Nanobody mutations against small ribosomal subunit protein uS9

The target is uS9, a protein component of the small ribosomal subunit. The site considered here spans helices and neighbouring loops, with a mixture of charged, polar and hydrophobic side chains.

Target sequence: MTQQQYYYGTGRRKTAIARVRVYNTPGGSTVNGRPIDEVFTVGAWLRQAISPLQVTDLADKVTVVAKTHGGGTAGQAGAFAHGLARALVVMDENYRKPLRAAGLMTRDPRMKESKKYGLKRARKAPQYTKR

Starting nanobody (VHH) sequence: QVQLVESVGGLVQPGDSLRLSCAASGPTSSSYDFAWFRQVPGKEREFVSHITRFGIPFYADSVEGRFTISRDSAKRTVYLQMNTLAPEDTAAYYCAAQKRPFFLYGREEEYDSWGQGTLVTVSS

Computed backbone of the complex, before any changes:
């Protein structure tokens, strides 16, 4: 008998903390037992919270269960997104690059694109003319 | 299932505004999310806007700041207010609906019901 495994990530935004579990089976996202669109009722918060699933194209392929505390709802949305992104990378390392490019992998002083070469100056770092 | 009927579109000048409406009939229409898509002949349908059952709006980058989606539960109607229209906004506009269980938006395969479409033309 195979136990359903989950991939785990913690996220932070200011004083808000999110503990996020990702199951590799279709389902919805819940926060503290409620649907995510019932918890994050401001468009900016909900967009931020779901962005890791949109960036990875996983919204219809995973179930997300999270518990948040601390901070305000806006901070909790950021913490949720951060924890979710980290859990998705645990699930599949190939998600790290797109999640980092979207700024979802860090709440440290480093921004989504650190001052490493390639994308730090006014030069045209994003040369995606395909698509 | 919910049935969707868009209002008559129109021919307008660049810079004008136009408001589209979409009447939603059927049981439990208040539990649906709604969206607008548009299609230029020869191209795939393009996502324009989505509004959740709780009234939370989302927009494509190309229309954000110019278009506003809203809904009126009492009238069972979804609206798209289109401001600062440009010739690039010329398209057939479609109202779409989806019923959860999970939160997705932006791709046409995620919507279960569609209107017949209405033409909006922004002239030269």
């Amino acid at each position: 008998m195979t136990q359903q495994q989950y991939y785990y990530g913690t996220g932070r935004r200011k004083t808000a903390i999110a503990r996020v579990r990702v199951y590799n089976t279709p389902g919805g996202s819940t926060v503290n037992g409620r649907p995510i669109d019932e918890v994050f009722t401001v468009g900016a918060w909900l967009r931020q919270a779901i962005s890791p699933l949109q960036v990875t194209d996983l919204a219809d392929k995973v179930t997300v269960v999270a518990k948040t505390h601390g901070g305000g709802t806006a901070g909790q949305a950021g913490a949720f997104a951060h924890g979710l992104a980290r859990a998705l990378v645990v699930m599949d390392e190939n998600y790290r690059k797109p999640l980092r490019a979207a700024g979802l992998m860090t709440r440290d002083p480093r921004m989504k694109e650190s001052k490493k070469y390639g994308l730090k100056r006014a030069r045209k770092a994003p040369q995606y003319t395909k698509r | 299932q919910v049935q969707l009927v868009e209002s008559v579109g129109g021919l307008v000048q660049p810079g004008d505004s136009l408001r589209l409406s979409c009447a939603a009939s059927g049981p439990t229409s208040s539990s649906y999310d709604f969206a607008w898509f548009r299609q230029v002949p020869g191209k795939e349908r393009e996502f324009v806007s989505h509004i959740t059952r709780f009234g939370i709006p989302f927009y494509a980058d190309s229309v954000e700041g110019r278009f506003t989606i809203s809904r009126d539960s009492a009238k069972r109607t979804v609206y798209l207010q289109m401001n600062t229209l440009a010739p690039e906004d010329t398209a057939a506009y479609y109202c779409a609906a989806q019923k959860r269980p999970f939160f997705l938006y932006g791709r046409e395969e995620e919507y279960d019901s569609w209107g017949q479409g209405t033409l909006v033309t922004v002239s030269s």

All structures and changes in binding described here come from computation, not experiment. Each design is made from the best one so far, called the reference, and compared with it. Mutations are always in the binder, whose three recognition loops are CDR1, CDR2 and CDR3.

1. Q: The starting nanobody has no reliable pose on the target, so its contacts are unknown. What happens with asparagine in place of Leu104 in CDR3?
A: The design ranks better and becomes the reference. Asn104 forms a hydrogen bond with target Gln54 and rests against target Ala59. Its amide offers a polar interaction that leucine cannot make, which may help settle the loop.

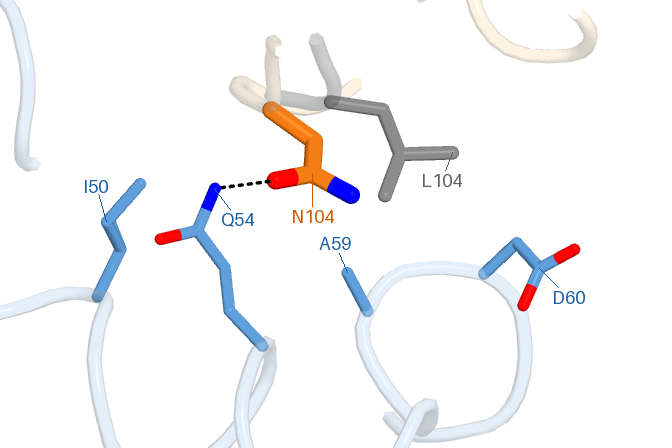
Asparagine (orange) in place of Leu104 (gray), with target Ile50, Gln54, Ala59 and Asp60 in blue. Dashes in these pictures mark polar contacts in a single prediction; some don't hold up in repeat predictions, and the text doesn't count them.

2. Q: Asp33 in CDR1 has no consistent target contact, while Phe102 in CDR3 lies against target Ala59 and Asp60. How does serine in place of each fare?
A: It ranks worse, and the reference stays. The binder can no longer be placed with confidence. Losing the broad ring of Phe102 is a plausible cause, although the two mutations are not separated.

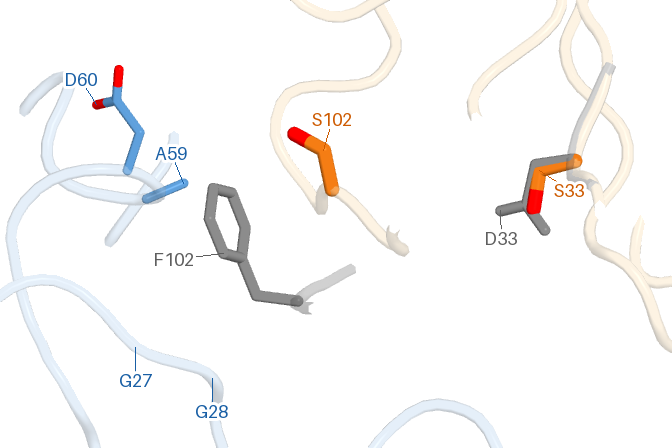
Serines in place of Asp33 and Phe102, overlaid on the earlier pose, with target Gly27, Gly28, Ala59 and Asp60.

3. Q: Phe103 in CDR3 touches target Leu46 and Ile50. What is the effect of isoleucine in its place?
A: The mutation is predicted to be very harmful and is dropped. No dependable pose emerges. In this reference, the shorter, branched side chain may fail to reach the hydrophobic pair that the ring covers.

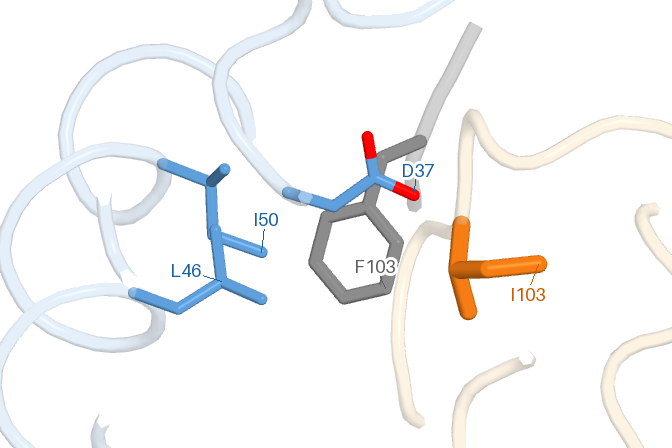
Isoleucine in place of Phe103, overlaid on the earlier pose, with target Asp37, Leu46 and Ile50.

4. Q: Phe54 in CDR2 sits against target Asp37 and Glu38. Does asparagine in its place suit these acidic neighbours?
A: This is a poorer predicted binder and is not kept. Its position on the target is uncertain. Asparagine probably gives up the ring's contact surface without supplying a complementary charge.

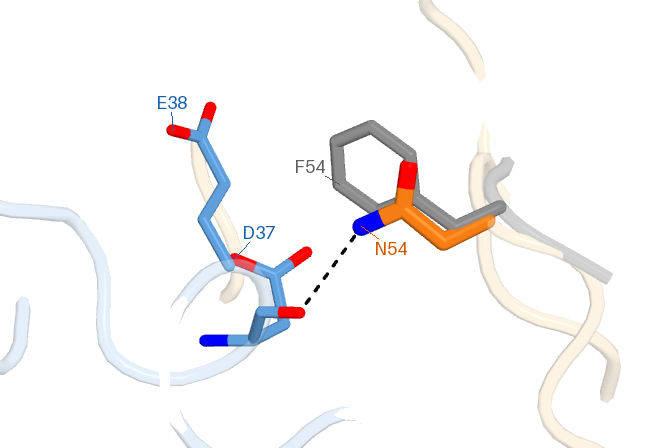
Asparagine in place of Phe54, beside target Asp37 and Glu38.

5. Q: In CDR2, Arg53 forms a salt bridge with target Asp37, and Ile56 touches target Thr41 and Leu46. What follows from tyrosine in place of Arg53 and histidine in place of Ile56?
A: The design ranks far worse and is set aside, with no trustworthy pose. It removes a positive charge and makes a hydrophobic side chain more polar, and either could account for the decline.

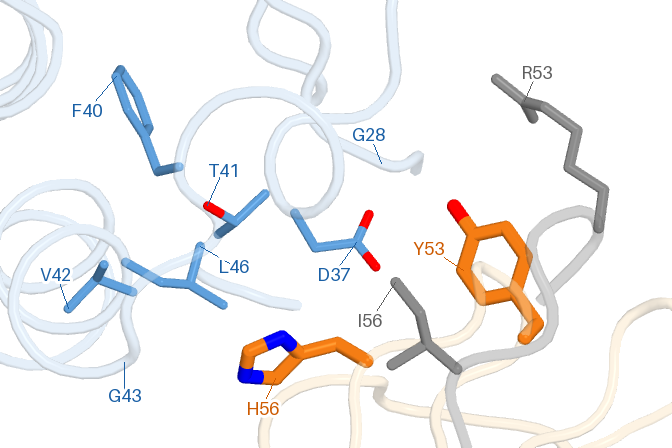
Tyrosine in place of Arg53 and histidine in place of Ile56, near target Asp37, Thr41 and Leu46.

6. Q: Asn104 hydrogen-bonds to target Gln54 and touches target Ala59. How does serine do in its place?
A: Serine makes a much poorer predicted binder, so asparagine stays. The complex is no longer well defined. Although serine can form hydrogen bonds, it may be too short to make this one.

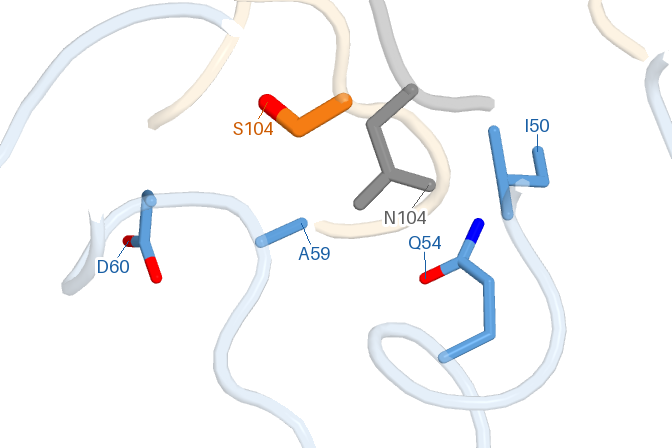
Serine in place of Asn104, with target Ile50, Gln54, Ala59 and Asp60.

7. Q: Phe58 in CDR2 lies along a target helix, meeting its Gly43, Leu46 and Arg47. What does alanine in place of Phe58 do?
A: It is predicted to be very harmful, and the reference is unchanged. No convincing pose remains. A methyl group presumably cannot cover the stretch of helix that the ring spans.

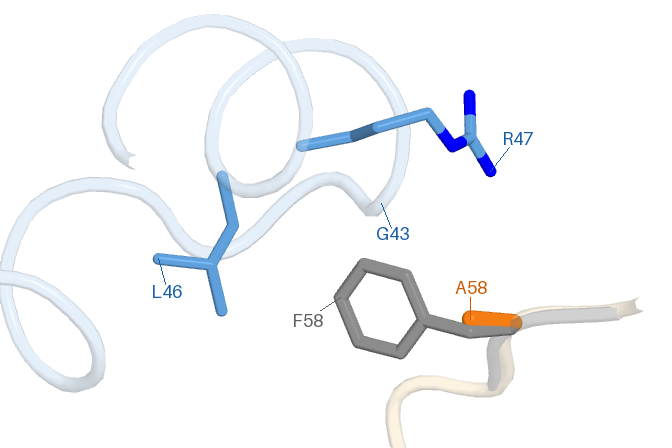
Alanine in place of Phe58, overlaid on the earlier pose, with target Gly43, Leu46 and Arg47.

8. Q: Thr52 in CDR2 only grazes target Leu46. What comes of lysine in its place?
A: The design ranks far worse and is discarded. Its pose is uncertain, and so slight an original contact does not explain the result. One possibility is that a long, charged side chain does not fit here.

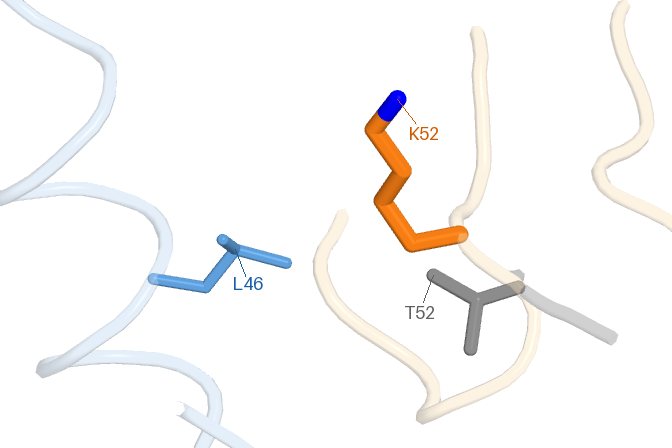
Lysine in place of Thr52, near target Leu46.

9. Q: In CDR3, Phe103 contacts target Leu46 and Ile50, and Tyr105 also leans on target Ile50. What about valine in place of Phe103 with phenylalanine in place of Tyr105?
A: Together they give a far poorer predicted binder, and neither is kept. No pose is dependable. Shorter reach at position 103 would fit design 3, but the missing hydroxyl at position 105 may also matter.

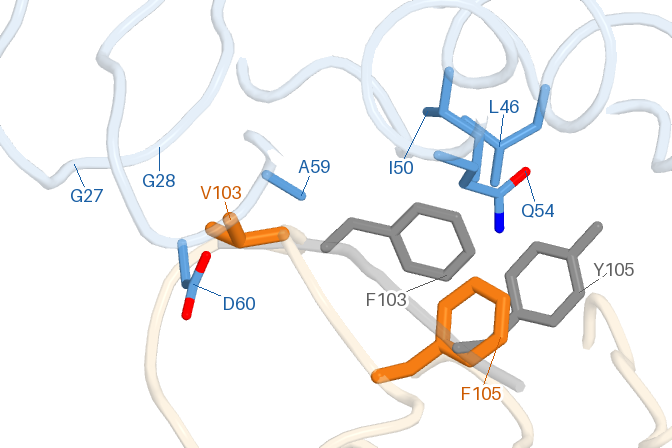
Valine in place of Phe103 and phenylalanine in place of Tyr105, near target Leu46, Ile50 and Gln54.

10. Q: Phe58 meets target Gly43, Leu46 and Arg47, while Phe103 meets target Leu46 and Ile50. How do glutamine in place of Phe58 and tryptophan in place of Phe103 fare?
A: The pair ranks far worse and is dropped. The binder has no clear placement. One ring becomes a polar chain and the other grows, so either mutation could disturb the packing around target Leu46.

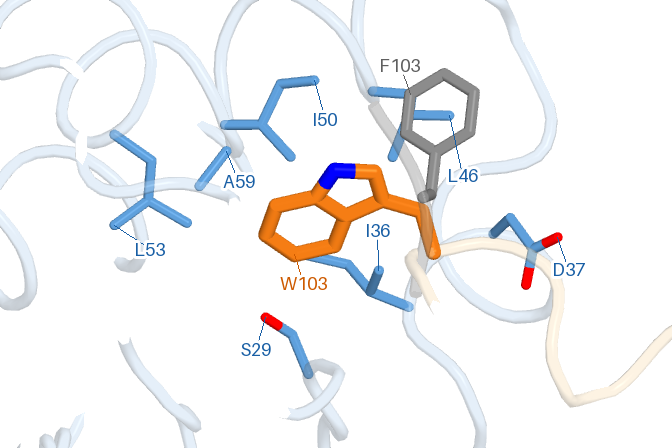
Tryptophan in place of Phe103, near target Ile36, Asp37, Leu46 and Ile50.

11. Q: Phe102 rests on target Ala59 and Asp60. Can methionine serve in its place?
A: The mutation is predicted to be harmful and is not carried forward. The pose becomes unreliable. Since methionine is also hydrophobic, the result suggests that a flat, rigid ring matters here.

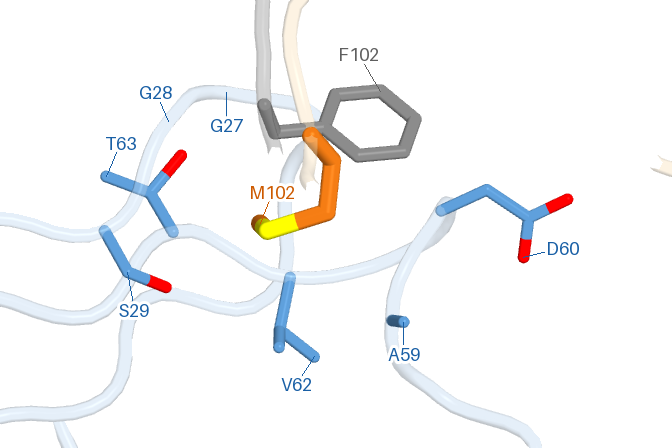
Methionine in place of Phe102, near target Gly27, Gly28, Ala59 and Asp60.

12. Q: Phe58 covers target Gly43, Leu46 and Arg47, and Tyr105 touches target Ile50. What happens with tyrosine in place of Phe58 and proline in place of Tyr105?
A: This design ranks far worse, leaving the reference as it is. No secure pose is found. Proline removes a ring and may distort CDR3, while the added hydroxyl at position 58 may fit poorly. Their effects cannot be told apart.

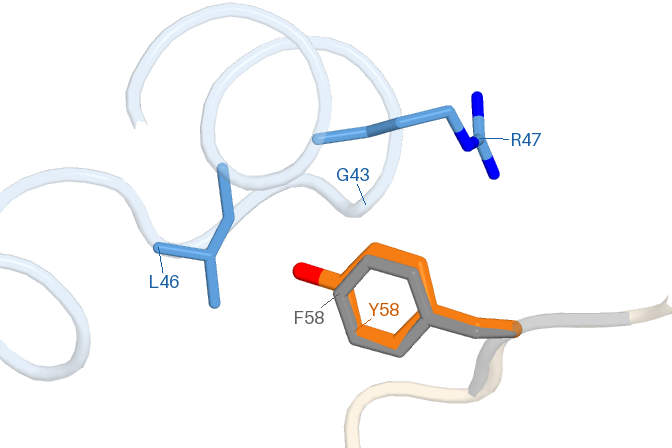
Tyrosine in place of Phe58, overlaid on the earlier pose, with target Gly43, Leu46 and Arg47.

13. Q: Phe54 contacts target Asp37 and Glu38, and Phe102 contacts target Ala59 and Asp60. What follows from arginine in place of Phe54 and tyrosine in place of Phe102?
A: The result is a better predicted binder, and both mutations enter the reference. Each new side chain touches the same target residues as before. Arginine plausibly complements the acidic pair, while tyrosine keeps the ring and adds a hydroxyl, but neither can be credited alone.

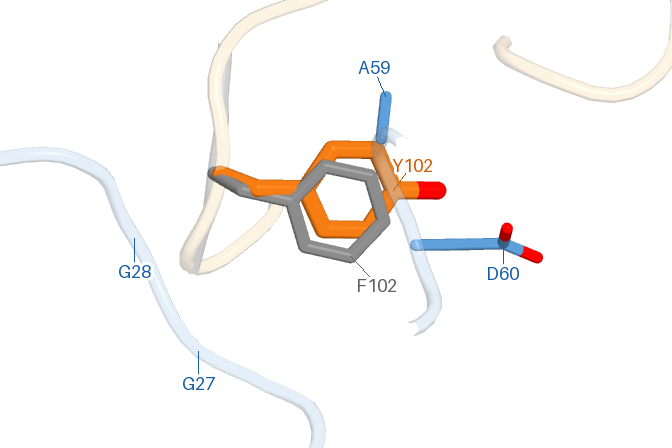
Tyrosine in place of Phe102, with the earlier binder overlaid on this design's pose, near target Gly27, Gly28, Ala59 and Asp60.

14. Q: With Arg54 and Tyr102 in the binder, Phe103 still touches target Leu46 and Ile50. How does isoleucine in place of Phe103 fare in this setting?
A: It ranks better and is carried into the reference. Ile103 lies against target Asp37, and binder Thr52 gains a hydrogen bond to that same residue. Binder Ile56 picks up contact with target Leu46, while binder Phe58 loses contact with target Gly43. The smaller side chain may let the interface settle differently. The contrast with design 3 shows that a mutation's predicted effect can depend on the surrounding sequence.

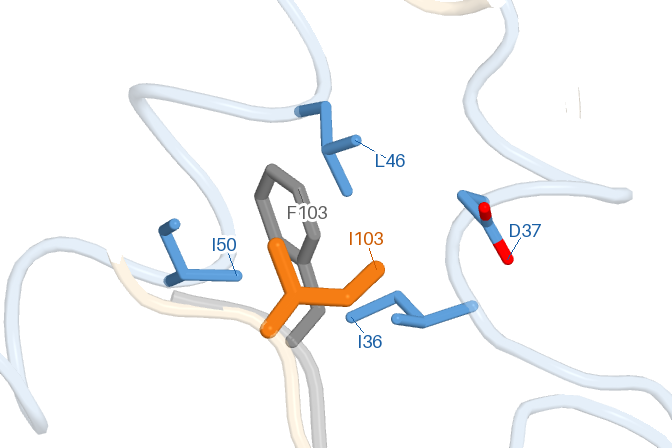
Isoleucine in place of Phe103, with target Ile36, Asp37, Leu46 and Ile50.

15. Q: Ile56 sits against target Thr41 and Leu46, and Pro101 in CDR3 against target Gly27. What do glutamine in place of Ile56 and leucine in place of Pro101 do?
A: The combination is predicted to be very harmful and is not kept. The binder's placement becomes doubtful. Glutamine may weaken a hydrophobic contact, or losing proline may loosen CDR3.

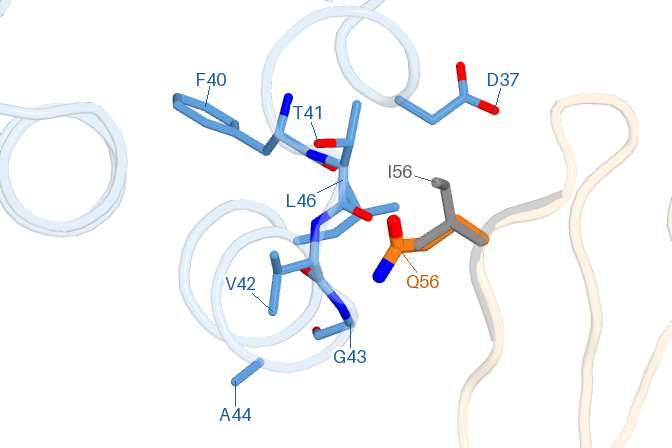
Glutamine in place of Ile56, overlaid on the earlier pose, near target Asp37, Thr41 and Leu46.

16. Q: Thr52 hydrogen-bonds to target Asp37. Arg54 now touches target Pro35 and forms salt bridges with target Asp37 and Glu38. What about isoleucine in place of Thr52 with tyrosine in place of Arg54?
A: The design ranks far worse and is set aside, without a reliable pose. The likely cost is the loss of polar partners for the acidic pair, since isoleucine has no hydroxyl and tyrosine no positive charge.

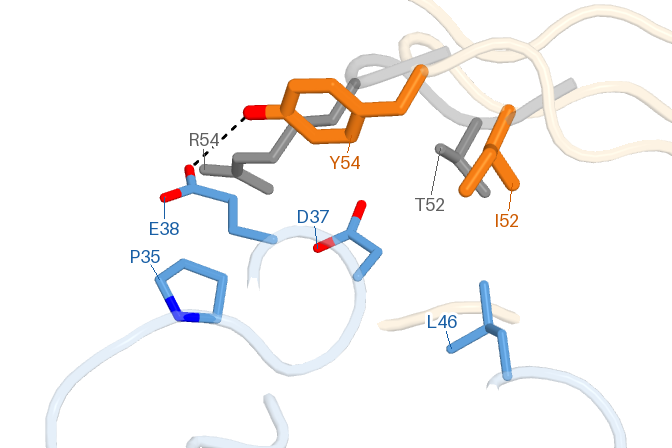
Isoleucine in place of Thr52 and tyrosine in place of Arg54, with target Pro35, Asp37, Glu38 and Leu46.

17. Q: Asn104 still hydrogen-bonds to target Gln54 and rests on target Ala59. What is the effect of the similarly shaped aspartate in its place?
A: Aspartate gives a far poorer predicted binder, so asparagine remains. No clear pose emerges. The carboxylate cannot donate a hydrogen bond as the amide can, and its charge may be unwelcome near the target loop carrying Asp57 and Asp60.

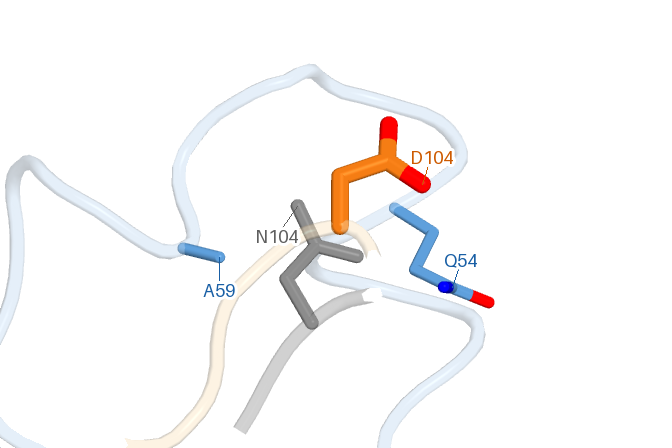
Aspartate in place of Asn104, overlaid on the earlier pose, with target Gln54 and Ala59.

18. Q: Arg54 lies against target Pro35 and pairs with the charges of target Asp37 and Glu38. How does tyrosine in place of Arg54 fare on its own?
A: It ranks far worse, and the reference stands. Tyr54 still touches both acidic residues, but the salt bridges and the contact with target Pro35 are gone. This single mutation suggests that touching the patch is worth much less than matching its charge.

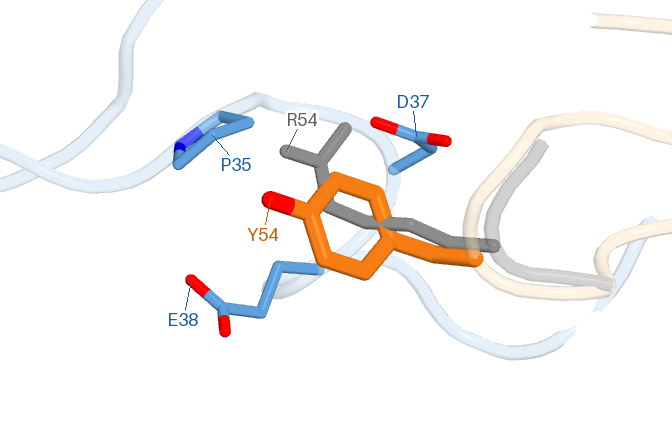
Tyrosine in place of Arg54, with target Pro35, Asp37 and Glu38.

The best overall is design 14, which differs from the start by Arg54, Tyr102, Ile103 and Asn104. It ranks far better than the starting nanobody, and its interface is predicted with moderate confidence.

Final sequence: QVQLVESVGGLVQPGDSLRLSCAASGPTSSSYDFAWFRQVPGKEREFVSHITRRGIPFYADSVEGRFTISRDSAKRTVYLQMNTLAPEDTAAYYCAAQKRPYINYGREEEYDSWGQGTLVTVSS

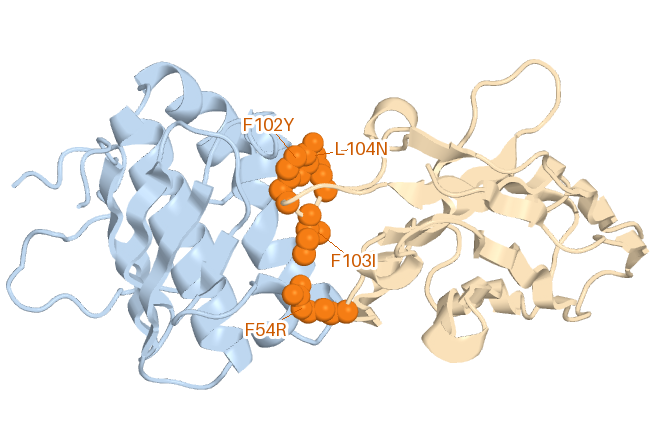
The whole final complex, with the target pale blue, the binder pale orange and the side chains that differ from the start as orange spheres.

At the target's acidic Asp37 and Glu38, the predictions favor a positive charge and a small hydrogen-bonding partner, supplied by binder Arg54 and Thr52. Around target Leu46 and Ile50 they favor hydrophobic cover from binder Ile56, Phe58 and Tyr105, although only Phe58 among these is tested alone. Binder Pro101 also touches target Gly27, and binder Arg107 forms a salt bridge with target Asp57, but their separate contributions are unknown.

In CDR3, the predictions favor an aromatic ring at position 102 against target Ala59 and Asp60, and a neutral amide at position 104 facing target Gln54. Isoleucine at position 103 is favored only once Arg54 and Tyr102 are present. The binder choices to avoid, on these predictions, are lysine at 52, asparagine or tyrosine at 54, alanine at 58, loss of the ring at 102, and leucine, serine or aspartate at 104.